The target was a bacterial DUF2442 domain-containing protein.

Target sequence: MDRATPLIRSVATPAHARVSIDASDGNRYEADLSSLSAVYCFPPDAAEWSRVSIDSDGLALVWASGFEVHVDQIIGLATRAEPIASRMVRS

Starting antibody Fv, with heavy (HC) and light (LC) chains each numbered sequentially: VH: EVQLQQSGAELVKPGASVKLSCKASGYTFTDYYMHWVKQRPGRGLEWIGRIIVGYGYTKYNLKFKSKATLTVDKPSSTAYMQLSSLTSEDSAVYYCARSNIYSGGQLDYWGQGTTLTVSS VL: QAVVTQESALTTSPGETVTLTCRSSTGAVADGYSANWVQEKPRHLFTGLIGGTSNRFPGVPARFSGSLIGNKAALTITGAQTEDEAIYFCALVYQRVNVFGGGTKLTVL

Predicted structure:
Amino acid sequence: MDRATPLIRSVATPAHARVSIDASDGNRYEADLSSLSAVYCFPPDAAEWSRVSIDSDGLALVWASGFEVHVDQIIGLATRAEPIASRMVRS
Amino acid sequence: EVQLQQSGAELVKPGASVKLSCKASGYTFTDYYMHWVKQRPGRGLEWIGRIIVGYGYTKYNLKFKSKATLTVDKPSSTAYMQLSSLTSEDSAVYYCARSNIYSGGQLDYWGQGTTLTVSS
Amino acid sequence: QAVVTQESALTTSPGETVTLTCRSSTGAVADGYSANWVQEKPRHLFTGLIGGTSNRFPGVPARFSGSLIGNKAALTITGAQTEDEAIYFCALVYQRVNVFGGGTKLTVL
Repeated sequence: MDRATPLIRSVATPAHARVSIDASDGNRYEADLSSLSAVYCFPPDAAEWSRVSIDSDGLALVWASGFEVHVDQIIGLATRAEPIASRMVRS
Repeated sequence: EVQLQQSGAELVKPGASVKLSCKASGYTFTDYYMHWVKQRPGRGLEWIGRIIVGYGYTKYNLKFKSKATLTVDKPSSTAYMQLSSLTSEDSAVYYCARSNIYSGGQLDYWGQGTTLTVSS
Repeated sequence: QAVVTQESALTTSPGETVTLTCRSSTGAVADGYSANWVQEKPRHLFTGLIGGTSNRFPGVPARFSGSLIGNKAALTITGAQTEDEAIYFCALVYQRVNVFGGGTKLTVL
């Protein structure tokens, strides 16, 4: 398997501390980031949480507070991963 | 105790390359970013970039993107910065500094600095 | 592209409260910036003080505090001590890029 890092193509914030990303590897990852809530720049509520953006290189989610999380960490914390398209494997 | 031990002073010729090192101890190397910062006399500090030690991903100040290359060697807990096509403008003290991997600007521990002199 | 501006020098006395400020040429600090403070003592001794605008790193004396004042980040030293004589750099993080200010030389007489 090629070790190219997947890029974040889109993000949704279904609840505070939760993200759903569509990645360039053809998968959707859903992650619960509440284990990181002790980080002092962690966005404190759903309103600030929803103001997430994808960094210009596509490798991280970023918040105005300075909190950031990289795509490999999102994948490592994912509670669910599933194919976006009808074909599962496009590595 | 957290320590960042940097390599010794370098005297190099214009046009050459140099690789500076920063050895970390007293903490889990892969749980942090490693940053590099340039200091010239009277010019303050310039952030060069950082590497996510655990994943190898880099982010650079655009000014340094074609000048600096950041790498790590996880087994030796050592971060490296290679500077290429050296000119007198590259003469400076260079520091490594770490930050938490979820907060990329919070530089708590710094190395002692490495002085680079590019002879004209 | 952003320029980060700090006072070039400030003078205080032991026991006094002094505030150092940090601003960005591109906008208010609260709008997408995280402010960090670093102390440089002689012989290139750099120590992080404050991250995330207001959070002291472990081991940093309680007299140091970080805040926002209007559209600037601020470092306040409440009850300055002679060992606080140093250069203080602000770093603002914008779009995952760090930009340092020019540093404030604090003299404690």

All structures and outcomes here were predicted by computer, and none was confirmed by experiment.

## Variant 1: HC G104P + LC Y33M

The starting design served as the first reference. HC G104 in CDR-H3 grazed target G66 and E68, while LC Y33 in CDR-L1 just reached target A64. The paired change seemed to hurt predicted binding badly and was dropped. No reliable complex emerged. Proline may have restricted a backbone that needed glycine's freedom, but the two mutations were not tested separately.

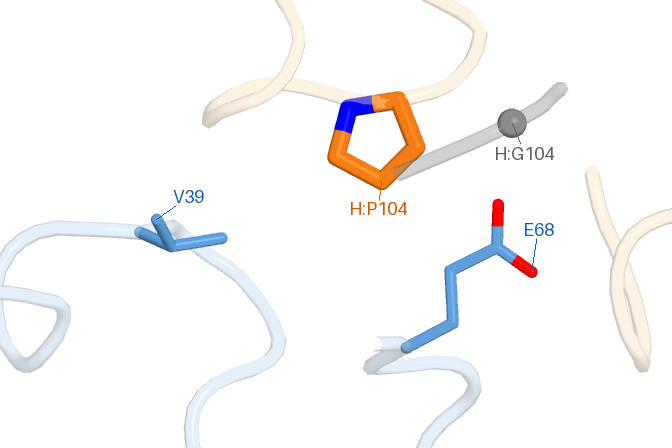
HC G104P near target V39 and E68, with the old side chain gray, the new one orange and target residues blue. Here and below, any dashes link polar atoms that lie close in one sampled model; only those that persist from model to model count as bonds in the text.

## Variant 2: LC S34A

LC S34 in CDR-L1 lightly touched target S65 and G66. The mutation was about neutral for predicted binding, so serine stayed. Alanine brushed the same residues and target A64, suggesting that the serine hydroxyl contributed little.

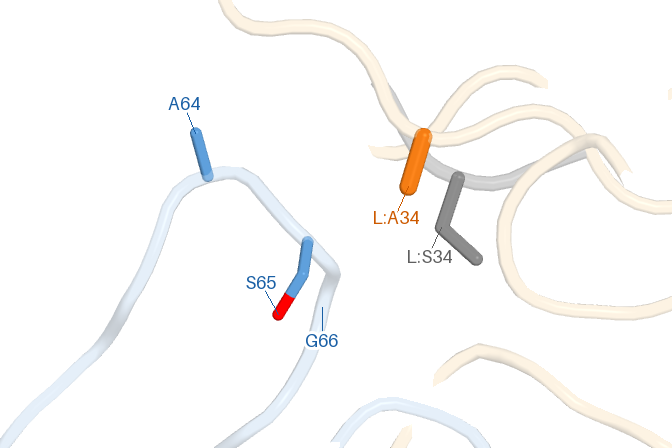
LC S34A beside target A64, S65 and G66.

## Variant 3: LC Q95D

LC Q95 in CDR-L3 made only glancing contact with target D55. Against the reference, the predicted advantage went to the variant, which became the new reference. Aspartate packed against target D55 and S56 and hydrogen-bonded to both the side chain and backbone of S56. Those bonds apparently outweighed two costs: a negative charge close to target D55, and the loss of that residue's salt bridge to HC K59.

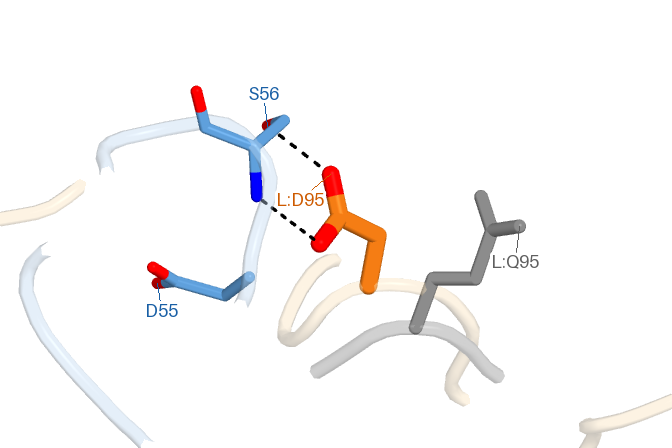
LC Q95D beside target D55 and S56.

## Variant 4: HC Y102F + G104L

HC Y102 in CDR-H3 nestled against target L36, V39, F67, V69 and Q73, and its backbone hydrogen-bonded to that of target E68. HC G104 skimmed target G66 and E68. The change greatly decreased the binder's predicted affinity and was discarded. The complex could not be placed with confidence. Leucine may have crowded the loop, though this variant alone could not exclude a role for the lost tyrosine hydroxyl.

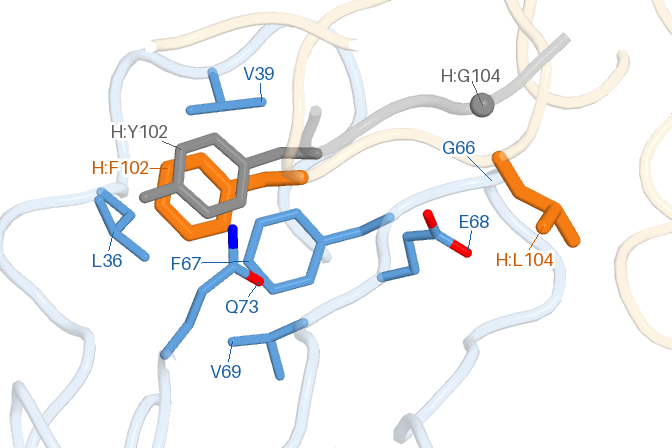
HC Y102F + G104L among target L36, V39, G66, F67, E68, V69 and Q73.

## Variant 5: HC Y102T

Here only HC Y102 changed, giving up the ring that lay against target L36, V39, F67, V69 and Q73. The variant was flagged as probably far looser than the reference in prediction, and tyrosine remained. No trustworthy binding arrangement was found. Short, branched threonine probably could not cover this largely hydrophobic patch as an aromatic ring did.

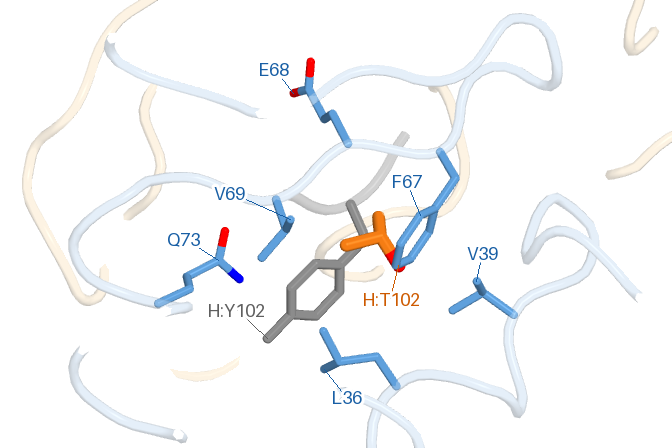
HC Y102T facing target L36, V39, F67, E68, V69 and Q73.

## Variant 6: HC S103Q + LC D95H

HC S103 in CDR-H3 brushed target C41, G66 and E68, while LC D95 lay against target D55 and hydrogen-bonded to S56. The change seemed to hurt predicted binding and was not kept. Glutamine packed against target V39, Y40 and C41, but histidine found no lasting contact. HC Y57 lost its hydrogen bond to target D72, and HC K59 switched its salt bridge from target D57 to D55. Losing the bonds to target S56 was a plausible cause, though not an isolated one.

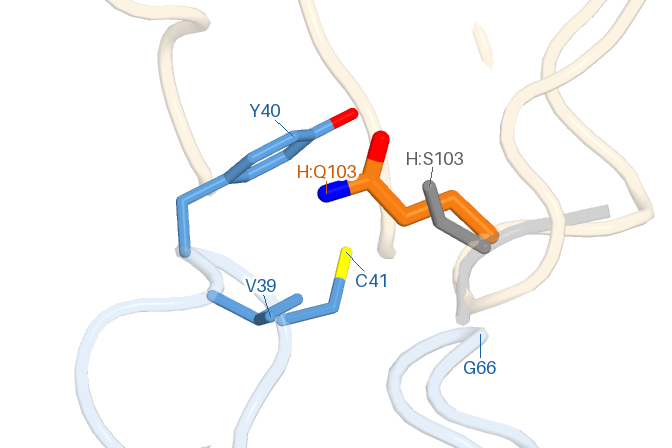
HC S103Q beside target V39, Y40, C41 and G66.

## Variant 7: HC Y102D + LC R96N

HC Y102 covered the hydrophobic patch. LC R96 in CDR-L3 formed salt bridges with target D55 and E68 and rested against A60 and V62. The pair was strongly unfavorable for predicted binding and was rejected. With no dependable complex to inspect, chemistry suggested two problems: aspartate brought charge to a greasy surface, and asparagine removed a positive partner for the target's acidic residues.

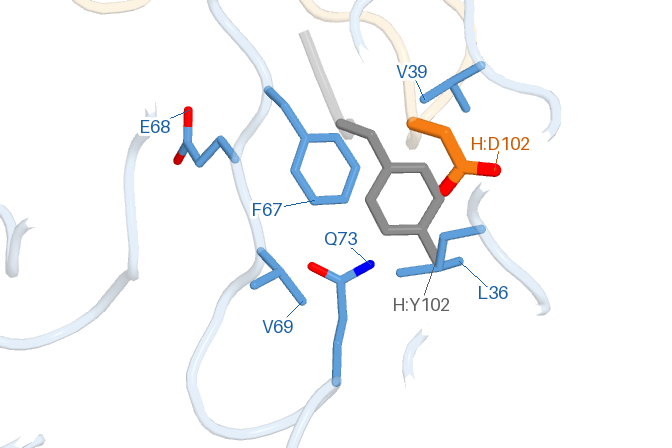
HC Y102D facing target L36, V39, F67, E68, V69 and Q73.

## Variant 8: HC S103I

HC S103 had only faint contacts with target C41, G66 and E68. Set against the reference, the isoleucine variant roughly tied in predicted binding, and serine was retained. Isoleucine packed against target V39, Y40 and C41, as glutamine had. The extra contact brought no clear benefit, for reasons the structure did not reveal.

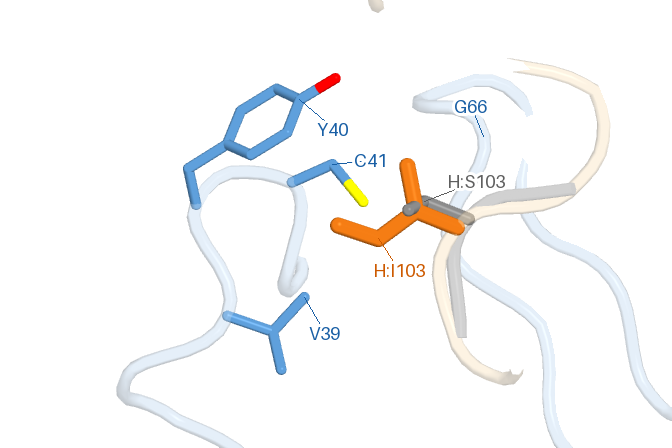
HC S103I beside target V39, Y40, C41 and G66.

## Variant 9: HC Y33R + Y55D

HC Y33 in CDR-H1 touched and hydrogen-bonded to target E68, and HC Y55 in CDR-H2 leaned on target D72 and Q73. The change decreased the binder's computed affinity, so the reference stood. Arginine formed a salt bridge with target E68, and new contacts appeared elsewhere, but aspartate gave up the ring's packing and sat near the like charge of target D72. That repulsion may have outweighed the gains, although arginine could also have contributed to the loss.

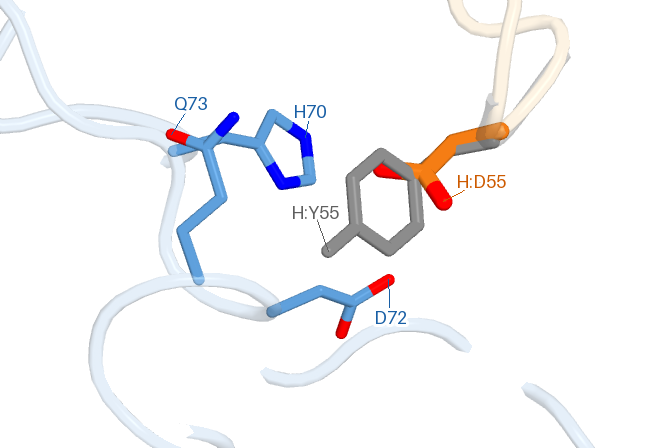
HC Y55D near target H70, D72 and Q73.

## Variant 10: HC I52L

HC I52 in CDR-H2 rested against target H70. The prediction flagged this variant as probably tighter, and it became the reference. Leucine kept the same contact, while target E68 gained a hydrogen bond from the HC G104 backbone and lost its contacts with HC Y33. Moving the side chain's branch point may have let neighboring loops settle differently, but the contacts offered no clear explanation.

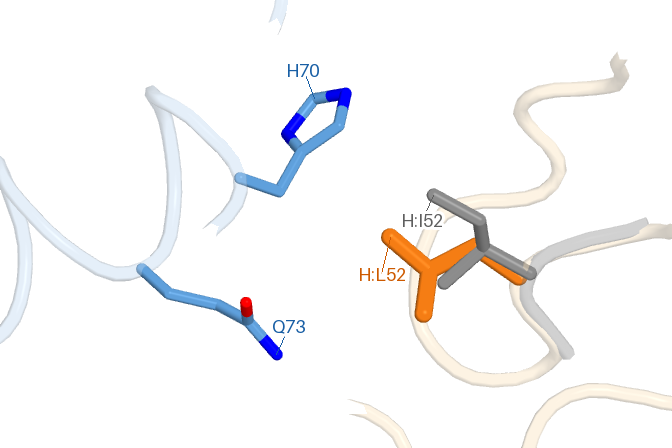
HC I52L near target H70 and Q73.

## Variant 11: HC I101R + Y102F

In CDR-H3, HC I101 packed against target Q73, and HC Y102 occupied the hydrophobic patch. The change seemed to help predicted binding, and both mutations entered the reference. Phenylalanine preserved tyrosine's packing and backbone hydrogen bond, while arginine only grazed target E68 and Q73. HC Y33, Y55 and Q106 gained packing against target E68, Q73 and C41, respectively.

A less polar ring may have suited the patch, or added positive charge may have suited the acidic surface. In hindsight, HC G104L became the likelier source of trouble in variant 4.

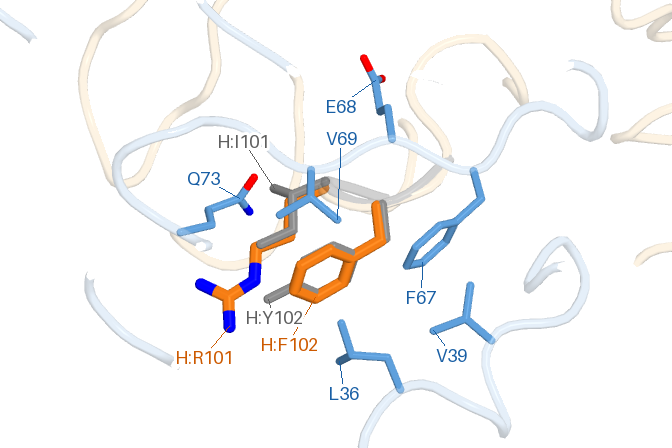
HC I101R + Y102F among target L36, V39, F67, E68, V69 and Q73.

## Variant 12: HC Y33N

In this reference, HC Y33 lay against target E68. The mutation was unfavorable for modelled binding and was set aside. Asparagine made no persistent contact with the target, probably because it was too short to span the gap.

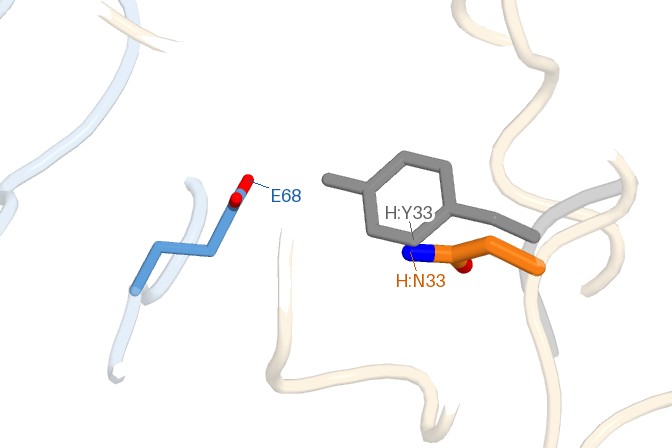
HC Y33N near target E68.

## Variant 13: HC R50D + F102L

HC R50 in CDR-H2 formed a salt bridge with target E68, and HC F102 covered the hydrophobic patch. In predicted binding, the advantage went to the reference by a wide margin, and neither mutation was kept. The variant yielded no convincing complex. Reversing the charge beside target E68 probably turned attraction into repulsion, and leucine may have filled the patch less well than a ring.

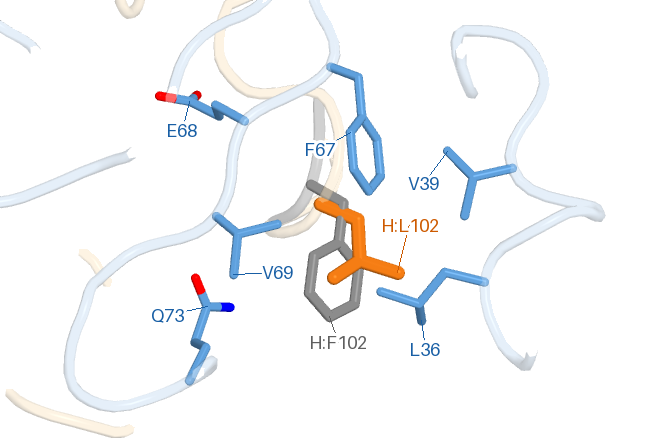
HC F102L, overlaid on the reference's pose, with target L36, V39, F67, E68, V69 and Q73.

## Variant 14: HC Y55K + F102Y

HC Y55 packed against target D72 and Q73, while HC F102 sat on the patch around target F67. The change did not appreciably alter the binder's predicted affinity, leaving the reference in place. Lysine found no stable partner, tyrosine kept most of phenylalanine's contacts, and HC Y33, L52 and Y57 each lost an interaction. The contacts did not explain the tie, though lysine's charge near an acidic surface may have offset the losses.

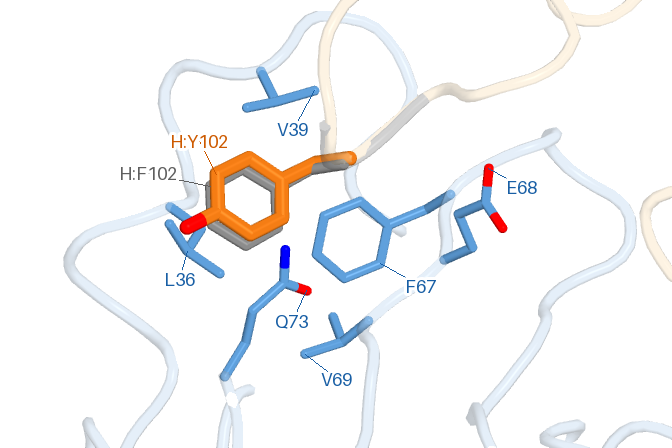
HC F102Y facing target L36, V39, F67, E68, V69 and Q73.

## Variant 15: HC Y57I + N100F

HC Y57 in CDR-H2 packed against target T5, H70 and D72, hydrogen-bonding to T5 and D72. HC N100 in CDR-H3 had no consistent target contact. The pair was flagged as probably tighter in prediction and became the reference. Isoleucine retained the packing on target H70 and D72 without the hydrogen bonds. HC F100 took over target V39 from HC F102, while HC Y33 and L52 lost packing on target E68 and H70, respectively. The new hydrophobic contact may have helped, but neither mutation was tested alone.

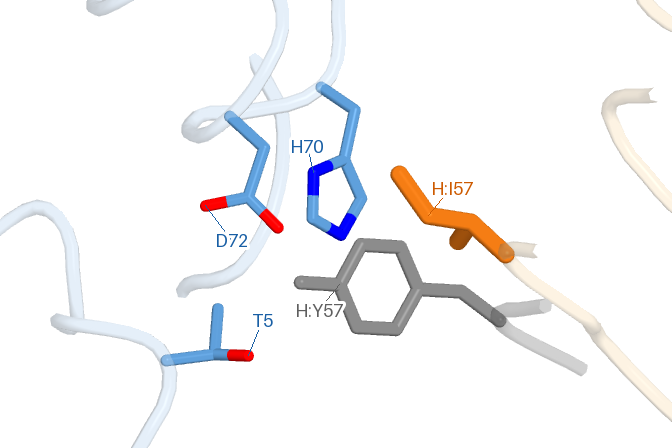
HC Y57I near target T5, H70 and D72.

## Variant 16: HC Y55H + K59S

In CDR-H2, HC Y55 rested on target D72 and Q73, and HC K59 formed a salt bridge with target D57. The change seemed to hurt predicted binding severely and was dropped. Histidine only skimmed tyrosine's former partners, serine made no lasting contact, and LC R96 also lost its bridge to target D57. Since variant 14 had tolerated losing the HC Y55 ring, leaving target D57 unpaired was the likelier cause.

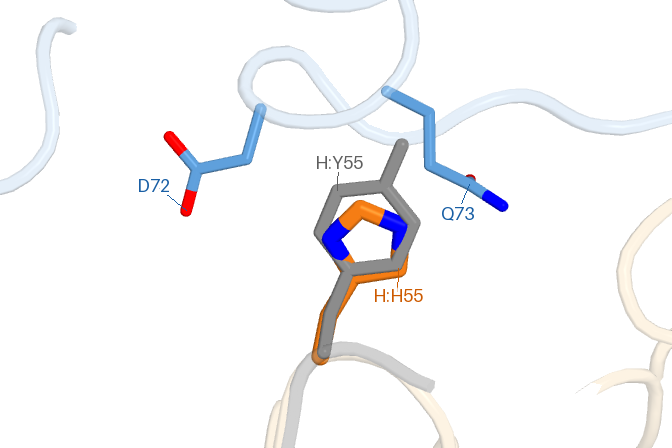
HC Y55H beside target D72 and Q73.

## Variant 17: HC R101Q + G104K

HC R101 now hydrogen-bonded through its backbone to target Q73, and HC G104 lightly touched target G66 and E68. The pair was highly unfavorable for predicted binding and was not adopted. Glutamine hydrogen-bonded to target Q73, and lysine gained packing and a backbone hydrogen bond with target G66. However, LC F57 lost its packing on target Y40, as did LC R96 on target V62. Bulk at HC 104 may have displaced the light chain, though removing the arginine could also have mattered.

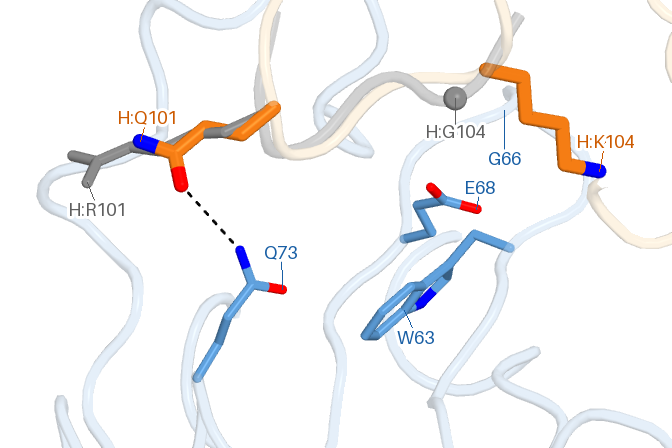
HC R101Q + G104K near target W63, G66, E68 and Q73.

## What the target wanted

The best design was variant 15, carrying LC Q95D and HC I52L + Y57I + N100F + I101R + Y102F. Its predicted binding was far better than the starting design's, and its interface was modelled with confidence.

Final sequence: VH: EVQLQQSGAELVKPGASVKLSCKASGYTFTDYYMHWVKQRPGRGLEWIGRILVGYGITKYNLKFKSKATLTVDKPSSTAYMQLSSLTSEDSAVYYCARSFRFSGGQLDYWGQGTTLTVSS VL: QAVVTQESALTTSPGETVTLTCRSSTGAVADGYSANWVQEKPRHLFTGLIGGTSNRFPGVPARFSGSLIGNKAALTITGAQTEDEAIYFCALVYDRVNVFGGGTKLTVL

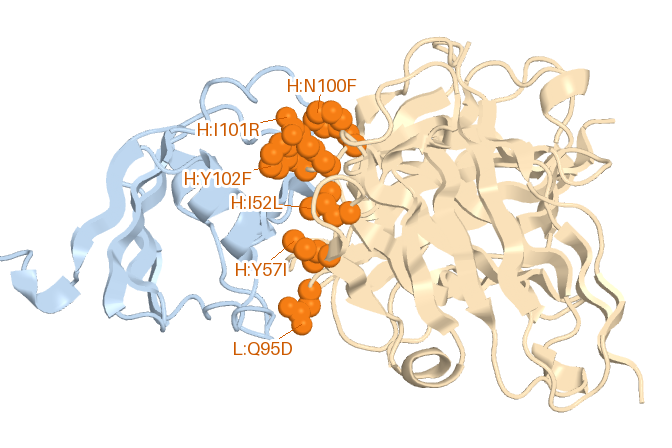
The final complex, with the target pale blue, the binder pale orange and side chains that differ from the start as orange spheres.

The predictions favored an aromatic ring at HC 102, covering target L36, F67 and V69 while its backbone paired with target E68. Phenylalanine and tyrosine both served, whereas threonine did not. Around that ring, they favored positive side chains at HC 50, HC 59 and LC 96, meeting target D55, D57 and E68. Every variant that removed one fared far worse, although each carried a second mutation.

Single mutations supported tyrosine at HC 33, leucine at HC 52 and aspartate at LC 95, which hydrogen-bonded to target S56. Hydrophobic residues at HC 57 and 100, against target H70 and V39, and arginine at HC 101 had support only from paired mutations.

The predictions argued against shrinking the central ring and, less directly, against replacing HC G104 or placing acids at HC 50, 55 or 102. Extra contact alone, as at HC 103, did not ensure better predicted binding.